Mutating a minibinder against a nucleoside 2-deoxyribosyltransferase

The target is a nucleoside 2-deoxyribosyltransferase from a marine sediment metagenome.

Target sequence: MNKIYVATSWRNPVQSYMVKILKLHGHRVYDFREKGFHWNDIDTNWEYWEIEEYREYLDHYIAEKGFLQDFDAMKWADIFIGIQPFGRSASIEMGWAAGQGKKTILLLADGEPELMVKIFDHICCNLDEVLNIIGRKENCNDKDKQN

Starting binder sequence: LEGLSPRERRAELRRRARERRDEKDDKIQVKQLGKFVRADAARMTREQRAEFREEVREIIENLPLSEEVVAEHFRVLDEVIAEAHAAD

Predicted structure:
């Protein structure tokens, strides 16, 4: 079974839907919704920060804890699934995974084309394409899923 | 923006920009989820679809989405279920 990191937006219901399906297929999936880092946990005035404050608060122990929780999961995973649309954090996560040689799968959403997605191993247009890539890892005894 | 200090104005403009981006992405995600739900619903029985509908609604309700976006998700989900019933 695979260890999977899903990179997407907190707001994306497709993430929850995908995680459910992947777990039903017997995969281990990091679920970032159970642990959440918010800048508000450090300072309720985070929206007013200048860049020097932003840089300073990256060293705050709450930020460090949140970063390590996600980064440990990233190192743990064998497969990364990016679900568009997503922001800068998910882009960094997917890029790091590609650079590490991990299997990277991108699920496209409606939007402007982005050439650099070619760095990822698989570019998918729908859920079935994603599942075919993941579920085809050498399981000769998975007869009930065949049909 | 009138009456705000420069610091307050910058924060408010950032908040508005974030909200506009989130709303655009949320609408893209309505369509995206609809496609996935349609594919799965086509493979189900009527009884399975009823349970599936409630599961998808729960996912949507647990997200920080506006009432408008939630309603749109529910409308699309119900269209998908009705289409699957008609195709049976």
């Amino acid at each position: 079974m695979n260890k999977i990191y899903v990179a997407t937006s907190w707001r994306n219901p497709v993430q929850s839907y995908m995680v459910k399906i992947l777990k039903l297929h017997g995969h281990r999936v990091y679920d970032f919704r159970e642990k959440g880092f918010h800048w508000n946990d450090i300072d309720t005035n985070w929206e007013y920060w200048e860049i020097e404050e932003y840089r300073e608060y990256l060293d705050h122990y709450i930020a460090e804890k949140g970063f390590l929780q996600d980064f440990d999961a990233m190192k743990w995973a064998d497969i990364f699934i990016g679900i568009q649309p997503f922001g800068r954090s998910a882009s960094i996560e997917m890029g790091w995974a590609a650079g590490q040689g991990k299997k990277t799968i991108l699920l496209l959403a409606d939007g402007e084309p982005e050439l650099m997605v070619k760095i990822f191993d698989h570019i998918c247009c729908n859920l079935d394409e994603v599942l075919n890539i993941i579920g085809r890892k050498e399981n000769c005894n998975d007869k009930d899923k065949q049909n | 923006l009138e009456g705000l200090s420069p610091r307050e104005r910058r924060a408010e403009l950032r908040r508005r920009a974030r909200e506009r981006r989130d709303e655009k992405d949320d609408k893209i995600q309505v369509k995206q989820l609809g496609k996935f739900v349609r594919a799965d619903a086509a493979r189900m029985t009527r009884e399975q679809r009823a349970e599936f509908r409630e599961e998808v609604r729960e996912i949507i309700e647990n997200l920080p989405l506006s009432e408008e976006v939630v309603a749109e998700h529910f409308r699309v989900l119900d269209e998908v279920i009705a289409e699957a019933h008609a195709a049976d």

Every structure and outcome here is a computed prediction, and none rests on a binding measurement.

The first candidate changes the binder's aspartate 25 to lysine and proline 64 to glutamate. It scores below its parent, the starting design. Lys25, in the first helix, still rests against the target's Pro85, but loop position 64 loses its backbone hydrogen bond to the target's Arg11. Proline restricts the backbone, so replacing it may loosen the loop.

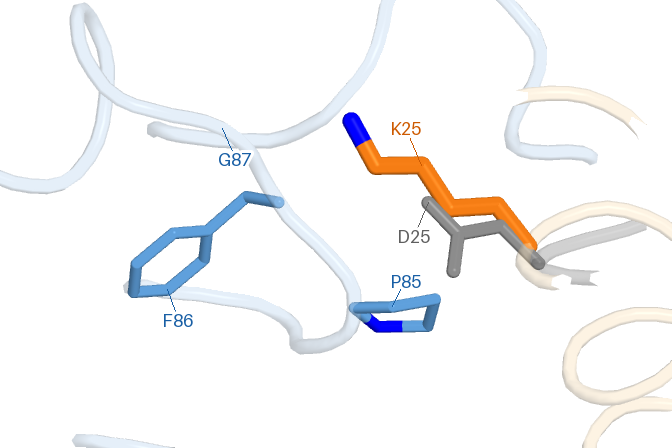
Aspartate 25 to lysine beside the target's Pro85, Phe86 and Gly87, with the old side chain gray, the new one orange and target residues blue. Throughout, dashed lines are the polar contacts of just the one model drawn; only those that persist from model to model count as bonds in the text.

With alanine 11 changed to tyrosine and aspartate 40 to leucine, both in the first helix, the modelled interface deteriorates. Tyr11 keeps alanine's target neighbors, Glu47 and Tyr48, but nearby Arg10 and Arg15 on the binder lose polar contacts, perhaps displaced by the ring. Leu40 reaches the target's Ile21 and Leu127 but cannot make aspartate's hydrogen bond to Tyr17.

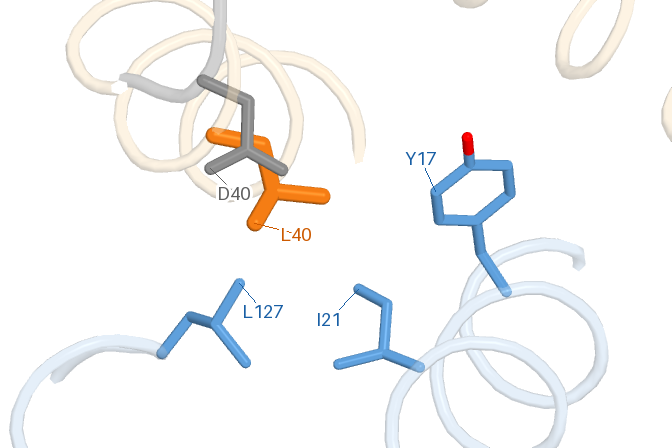
Aspartate 40 to leucine, with the target's Tyr17, Ile21 and Leu127.

Aspartate 22 to asparagine and leucine 63 to glutamate together score about level with the parent, which stays. Neutral Asn22 gives up a salt bridge to the target's Arg11. In the loop, Glu63 remains against the target's Pro13, adding a salt bridge to Arg33 and hydrogen bonds to Ser16 and the Asn12 backbone. The gains and losses may cancel.

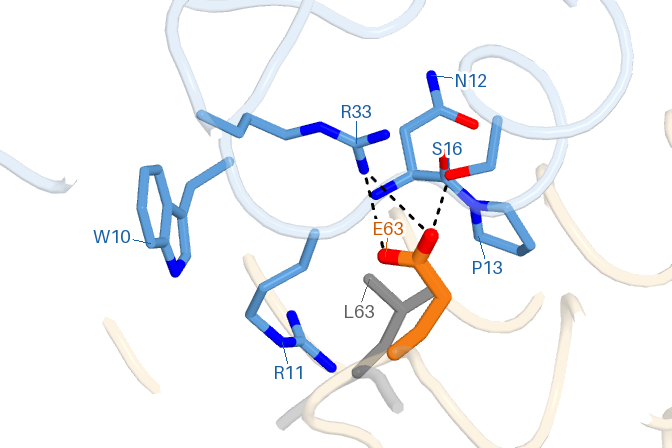
Leucine 63 to glutamate among the target's Asn12, Pro13, Ser16 and Arg33.

A candidate carrying aspartate 25 to proline and glutamine 32 to tyrosine is far less likely to bind, by the model. Its position on the target is too uncertain to read contacts from. Proline could disrupt the first helix, and tyrosine could crowd the space where glutamine met the target's Val14 and Gln84.

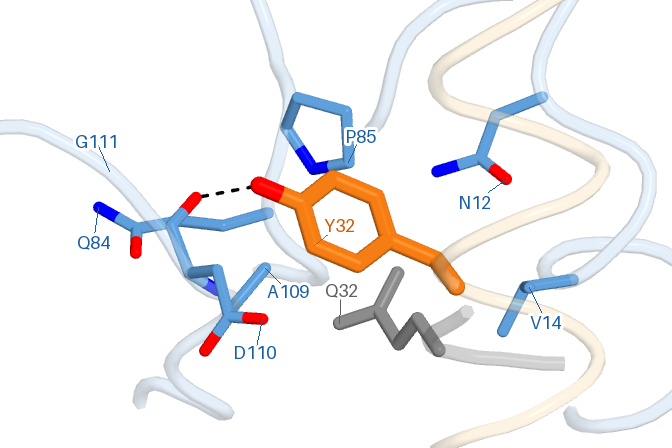
Glutamine 32 to tyrosine near the target's Val14, Gln84, Pro85 and Ala109.

Changing arginine 14 to tryptophan and arginine 43 to asparagine leaves the prediction essentially unchanged, and neither is kept. Position 14 loses its hydrogen bond to the backbone of the target's Trp49 and only grazes Glu47, while position 43 loses its salt bridge to Asp128. These first-helix contacts seem dispensable, though a new bridge from the binder's Arg7 to the target's Glu50 may compensate.

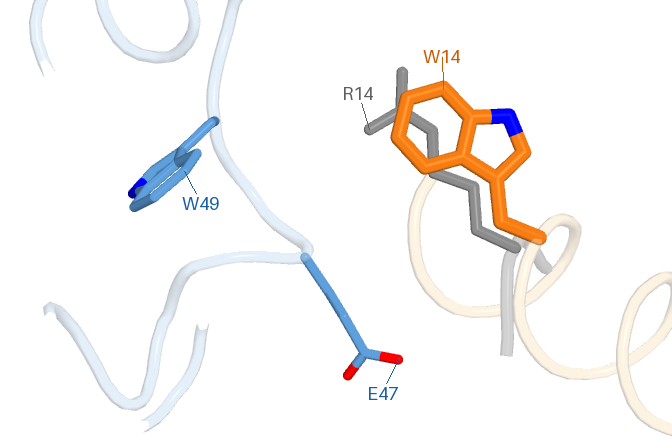
Arginine 14 to tryptophan beside the target's Glu47 and Trp49.

Next come glutamine 32 to arginine and aspartate 40 to asparagine, and the candidate is predicted to bind worse. Arg32 keeps glutamine's contacts and also reaches the target's Ala109 and the Leu108 backbone. Asn40, however, loses the hydrogen bond to the target's Tyr17, and the binder's Leu33 comes away from Pro13, Val14 and Tyr17. Extra contacts in one place apparently do not repay looser packing next door.

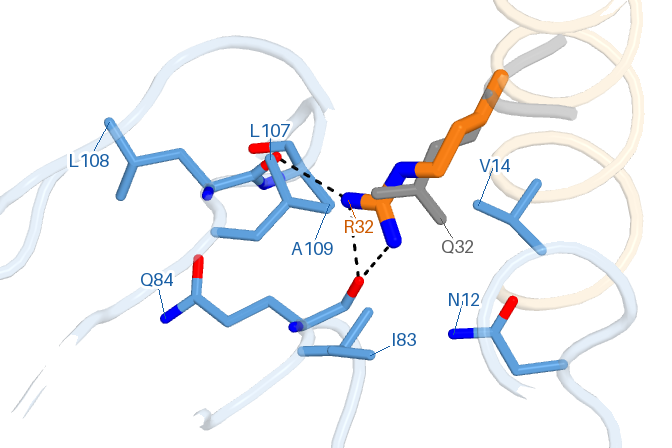
Glutamine 32 to arginine, with the target's Val14, Gln84, Leu108 and Ala109.

When glutamine 32 becomes methionine and leucine 63 becomes threonine, the modelled interface improves. Met32 trades the hydrogen bond to the target's Gln84 backbone for contact with Leu107 and Ala109, while keeping Val14. A flexible, nonpolar side chain plausibly suits this hydrophobic patch. Thr63 holds on to the target's Pro13 and adds Arg11. Either mutation could be responsible, and both pass into the new parent.

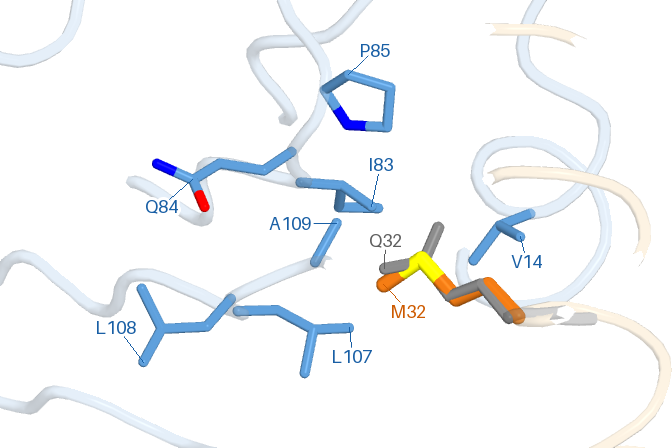
Glutamine 32 to methionine among the target's Val14, Leu107 and Ala109.

Returning methionine 32 to glutamine while changing phenylalanine 36 to glutamate scores far below this parent. The model finds no reliable placement for the binder. Phe36, in the first helix, had lain against the target's Val14, Leu107, Asn126 and Leu127, where burying a charge should be costly. Since the starting design tolerates Gln32, glutamate is the likelier culprit.

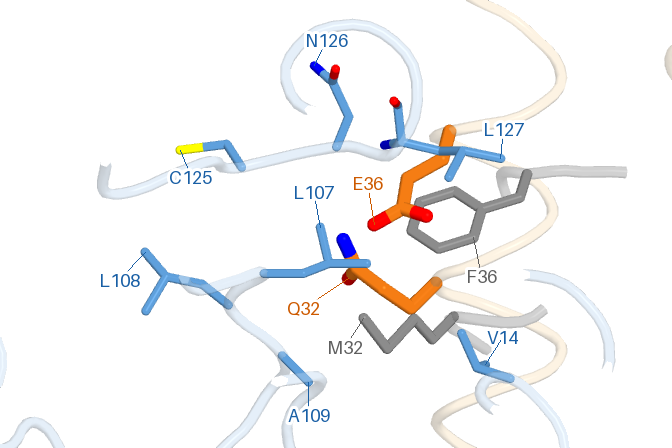
Phenylalanine 36 to glutamate and methionine 32 to glutamine, with the target's Val14, Leu107, Asn126 and Leu127.

Arginine 10 to glycine with isoleucine 28 to valine makes little predicted difference, so the parent stays. Glycine gives up a salt bridge to the target's Glu50 and hydrogen bonds to the Tyr48 and Trp49 backbones, while the smaller Val28 still reaches Pro85. Polar contacts early in the first helix may be worth little because water competes for them.

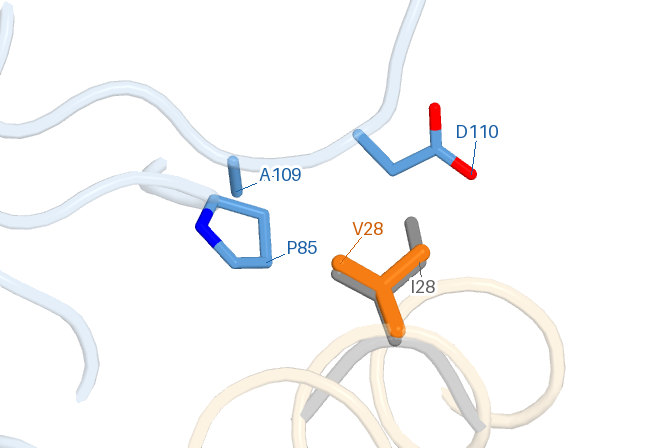
Isoleucine 28 to valine near the target's Pro85, Ala109 and Asp110.

The pairing of glutamine 29 to tyrosine and leucine 33 to methionine scores much like the parent and is set aside. Tyr29 extends glutamine's contacts with the target's Asn12 and Pro85 to Ser9 and Arg11, and hydrogen-bonds to the Pro85 backbone. Met33 covers the same target residues as leucine. Meanwhile the binder's Met32 shifts from the target's Leu107 to Ile83, so packing seems rearranged more than improved.

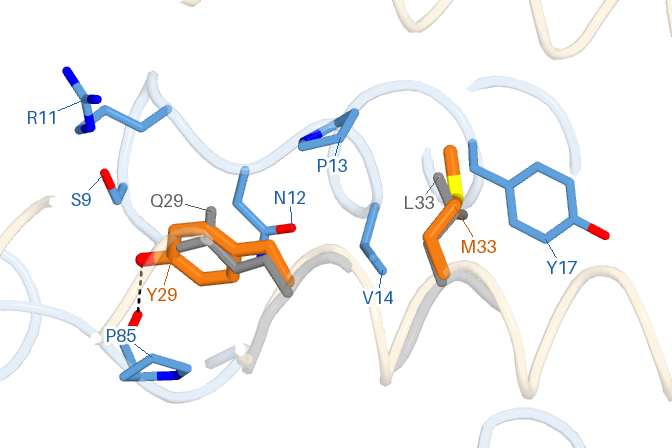
Glutamine 29 to tyrosine and leucine 33 to methionine, with the target's Ser9, Arg11, Asn12, Pro13, Val14, Tyr17 and Pro85.

Mutating glutamine 29 to aspartate and aspartate 40 to arginine makes binding less likely, by the model. Asp29 keeps its target neighbors but brings a charge against Pro85. Arg40 removes a like-charge pairing with the target's Asp128, yet hardly reaches that residue and loses the Tyr17 hydrogen bond. The binder's Met32 and Leu33 also lose hydrophobic contacts. Every replacement of Asp40 so far accompanies a decline, though always alongside another mutation.

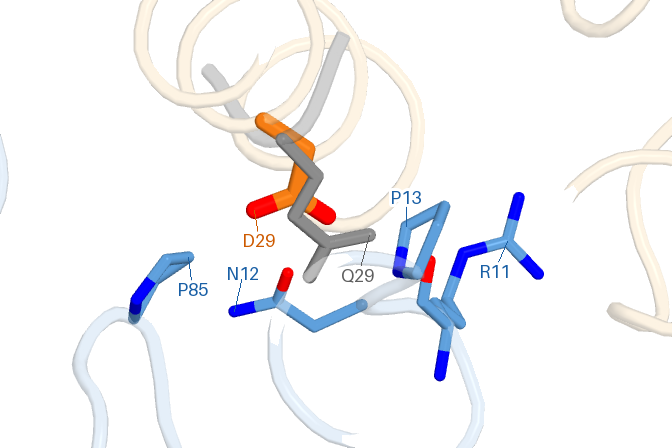
Glutamine 29 to aspartate beside the target's Asn12 and Pro85.

Glutamine 29 to methionine and arginine 46 to proline yield a candidate predicted to bind about as well as the parent, which is retained. Met29 adds the target's Arg11 to its contacts with Asn12 and Pro85. Position 46, in the second helix, has no consistent target contact before or after, although proline there might affect the fold.

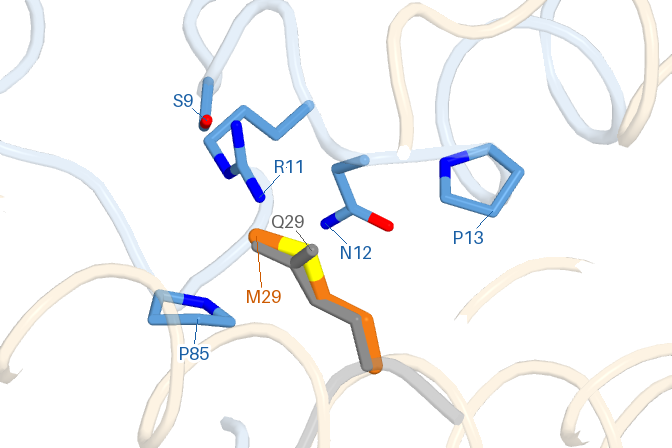
Glutamine 29 to methionine, with the target's Arg11, Asn12 and Pro85.

After lysine 35 changes to tyrosine and isoleucine 59 to leucine, the design scores below the parent. Lys35 only brushed the target's Cys125, and tyrosine finds no lasting partner. In the second helix, Leu59 keeps the target's Ser16 and Tyr17 but exchanges Pro13 for Lys20. Isoleucine branches closer to the backbone, which may fit better against Pro13.

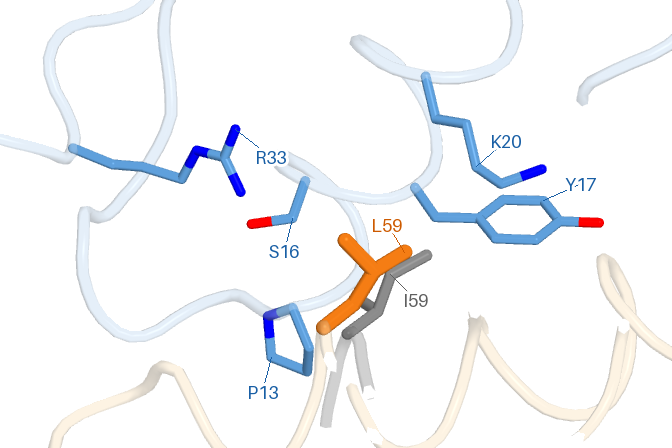
Isoleucine 59 to leucine among the target's Pro13, Ser16, Tyr17 and Lys20.

Aspartate 26 to glutamate plus leucine 65 to alanine has no clear predicted effect and is not carried forward. The binder's positions 22 and 26 both lose salt bridges to the target's Arg11, and Ala65, in the loop, largely withdraws from Arg11 and Pro13. New contacts, including a hydrogen bond from the binder's Gln29 to the target's Ser9, may offset this.

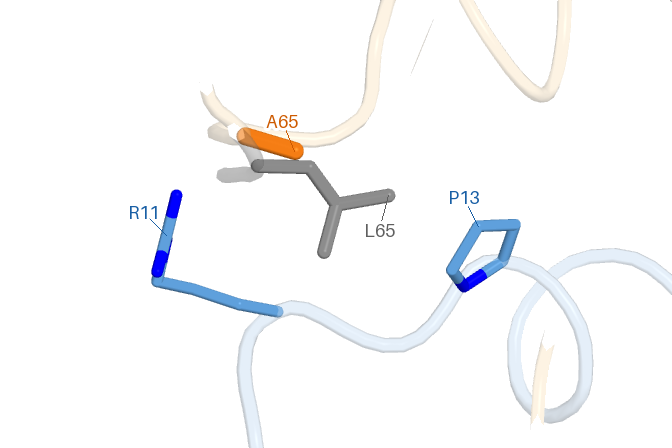
Leucine 65 to alanine near the target's Arg11 and Pro13.

For arginine 7 to lysine and leucine 65 to phenylalanine, predicted binding is worse. Lys7 stays against the target's Tyr48 but loses the hydrogen bond to its backbone and a salt bridge to Glu53, perhaps for want of arginine's broader charged group. Phe65 keeps the target's Pro13 and loses Arg11. Since similar losses were tolerated earlier, the contacts do not fully explain this result.

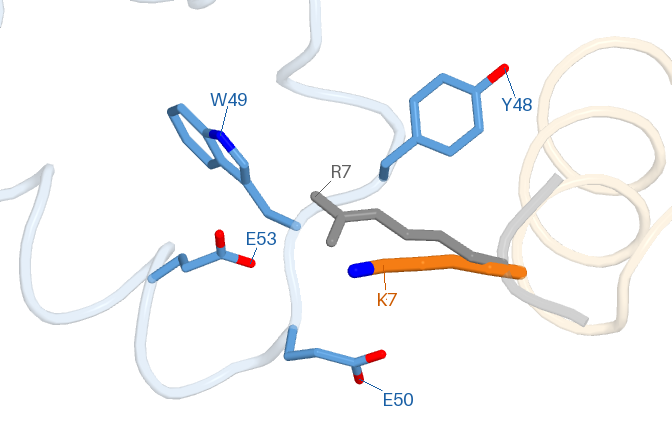
Arginine 7 to lysine, with the target's Tyr48, Glu50 and Glu53.

Combining glutamine 29 to methionine with phenylalanine 36 to tyrosine scores above the parent, and both are kept. Met29 again adds the target's Arg11. Tyr36 meets the same target residues as phenylalanine, preserving the aromatic packing with no evident new hydrogen bond. Met29 brought no gain earlier, which points toward tyrosine, but Pro46 could have masked a benefit then.

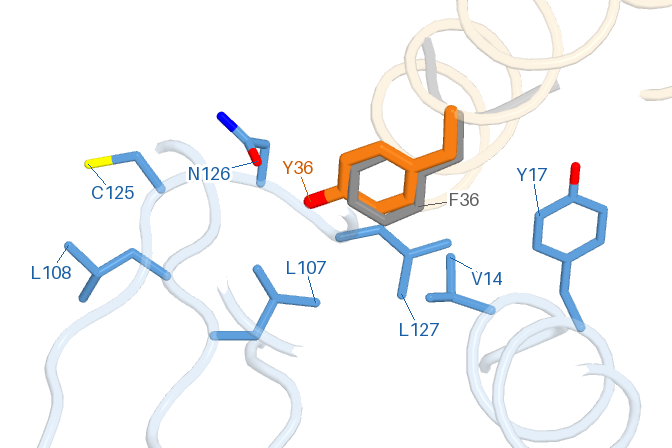
Phenylalanine 36 to tyrosine among the target's Val14, Leu107, Asn126 and Leu127.

This candidate is the best overall, carrying Met29, Met32, Tyr36 and Thr63. It is predicted to bind far better than the starting design, with a confidently modelled interface.

Final binder sequence: LEGLSPRERRAELRRRARERRDEKDDKIMVKMLGKYVRADAARMTREQRAEFREEVREIIENTPLSEEVVAEHFRVLDEVIAEAHAAD

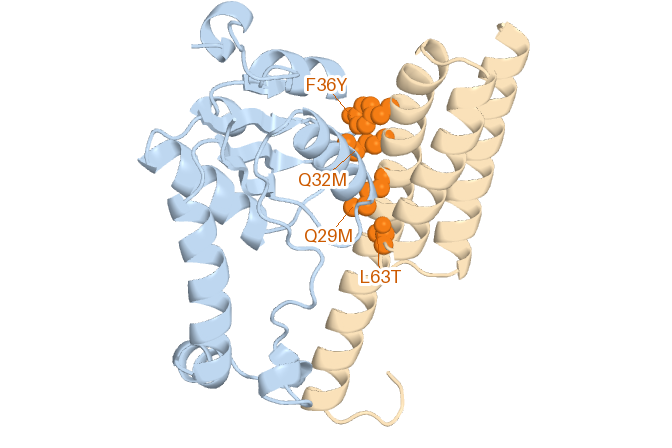
The final complex, with the target pale blue, the binder pale orange and the side chains that differ from the start as orange spheres.

The predictions favor a binder that covers the target's hydrophobic surface around Pro13, Val14, Tyr17, Pro85, Leu107 and Leu127. On the binder, that means methionine at 32, a nonpolar side chain at 33 and an aromatic ring at 36, with tyrosine at 36 and methionine at 29 in the best design. Isoleucine at 59 and threonine at 63 suit the Pro13 side, and aspartate at 40 appears worth keeping for its hydrogen bond to Tyr17. The salt bridges from binder positions 10, 22, 26 and 43 look more negotiable.

The predictions weigh most heavily against glutamate at 36 and against proline at 25 combined with tyrosine at 32. They also discourage replacing Asp40 or Pro64, or pulling Leu33 away from the target. Because the mutations come in pairs, each of these single-position preferences remains an inference.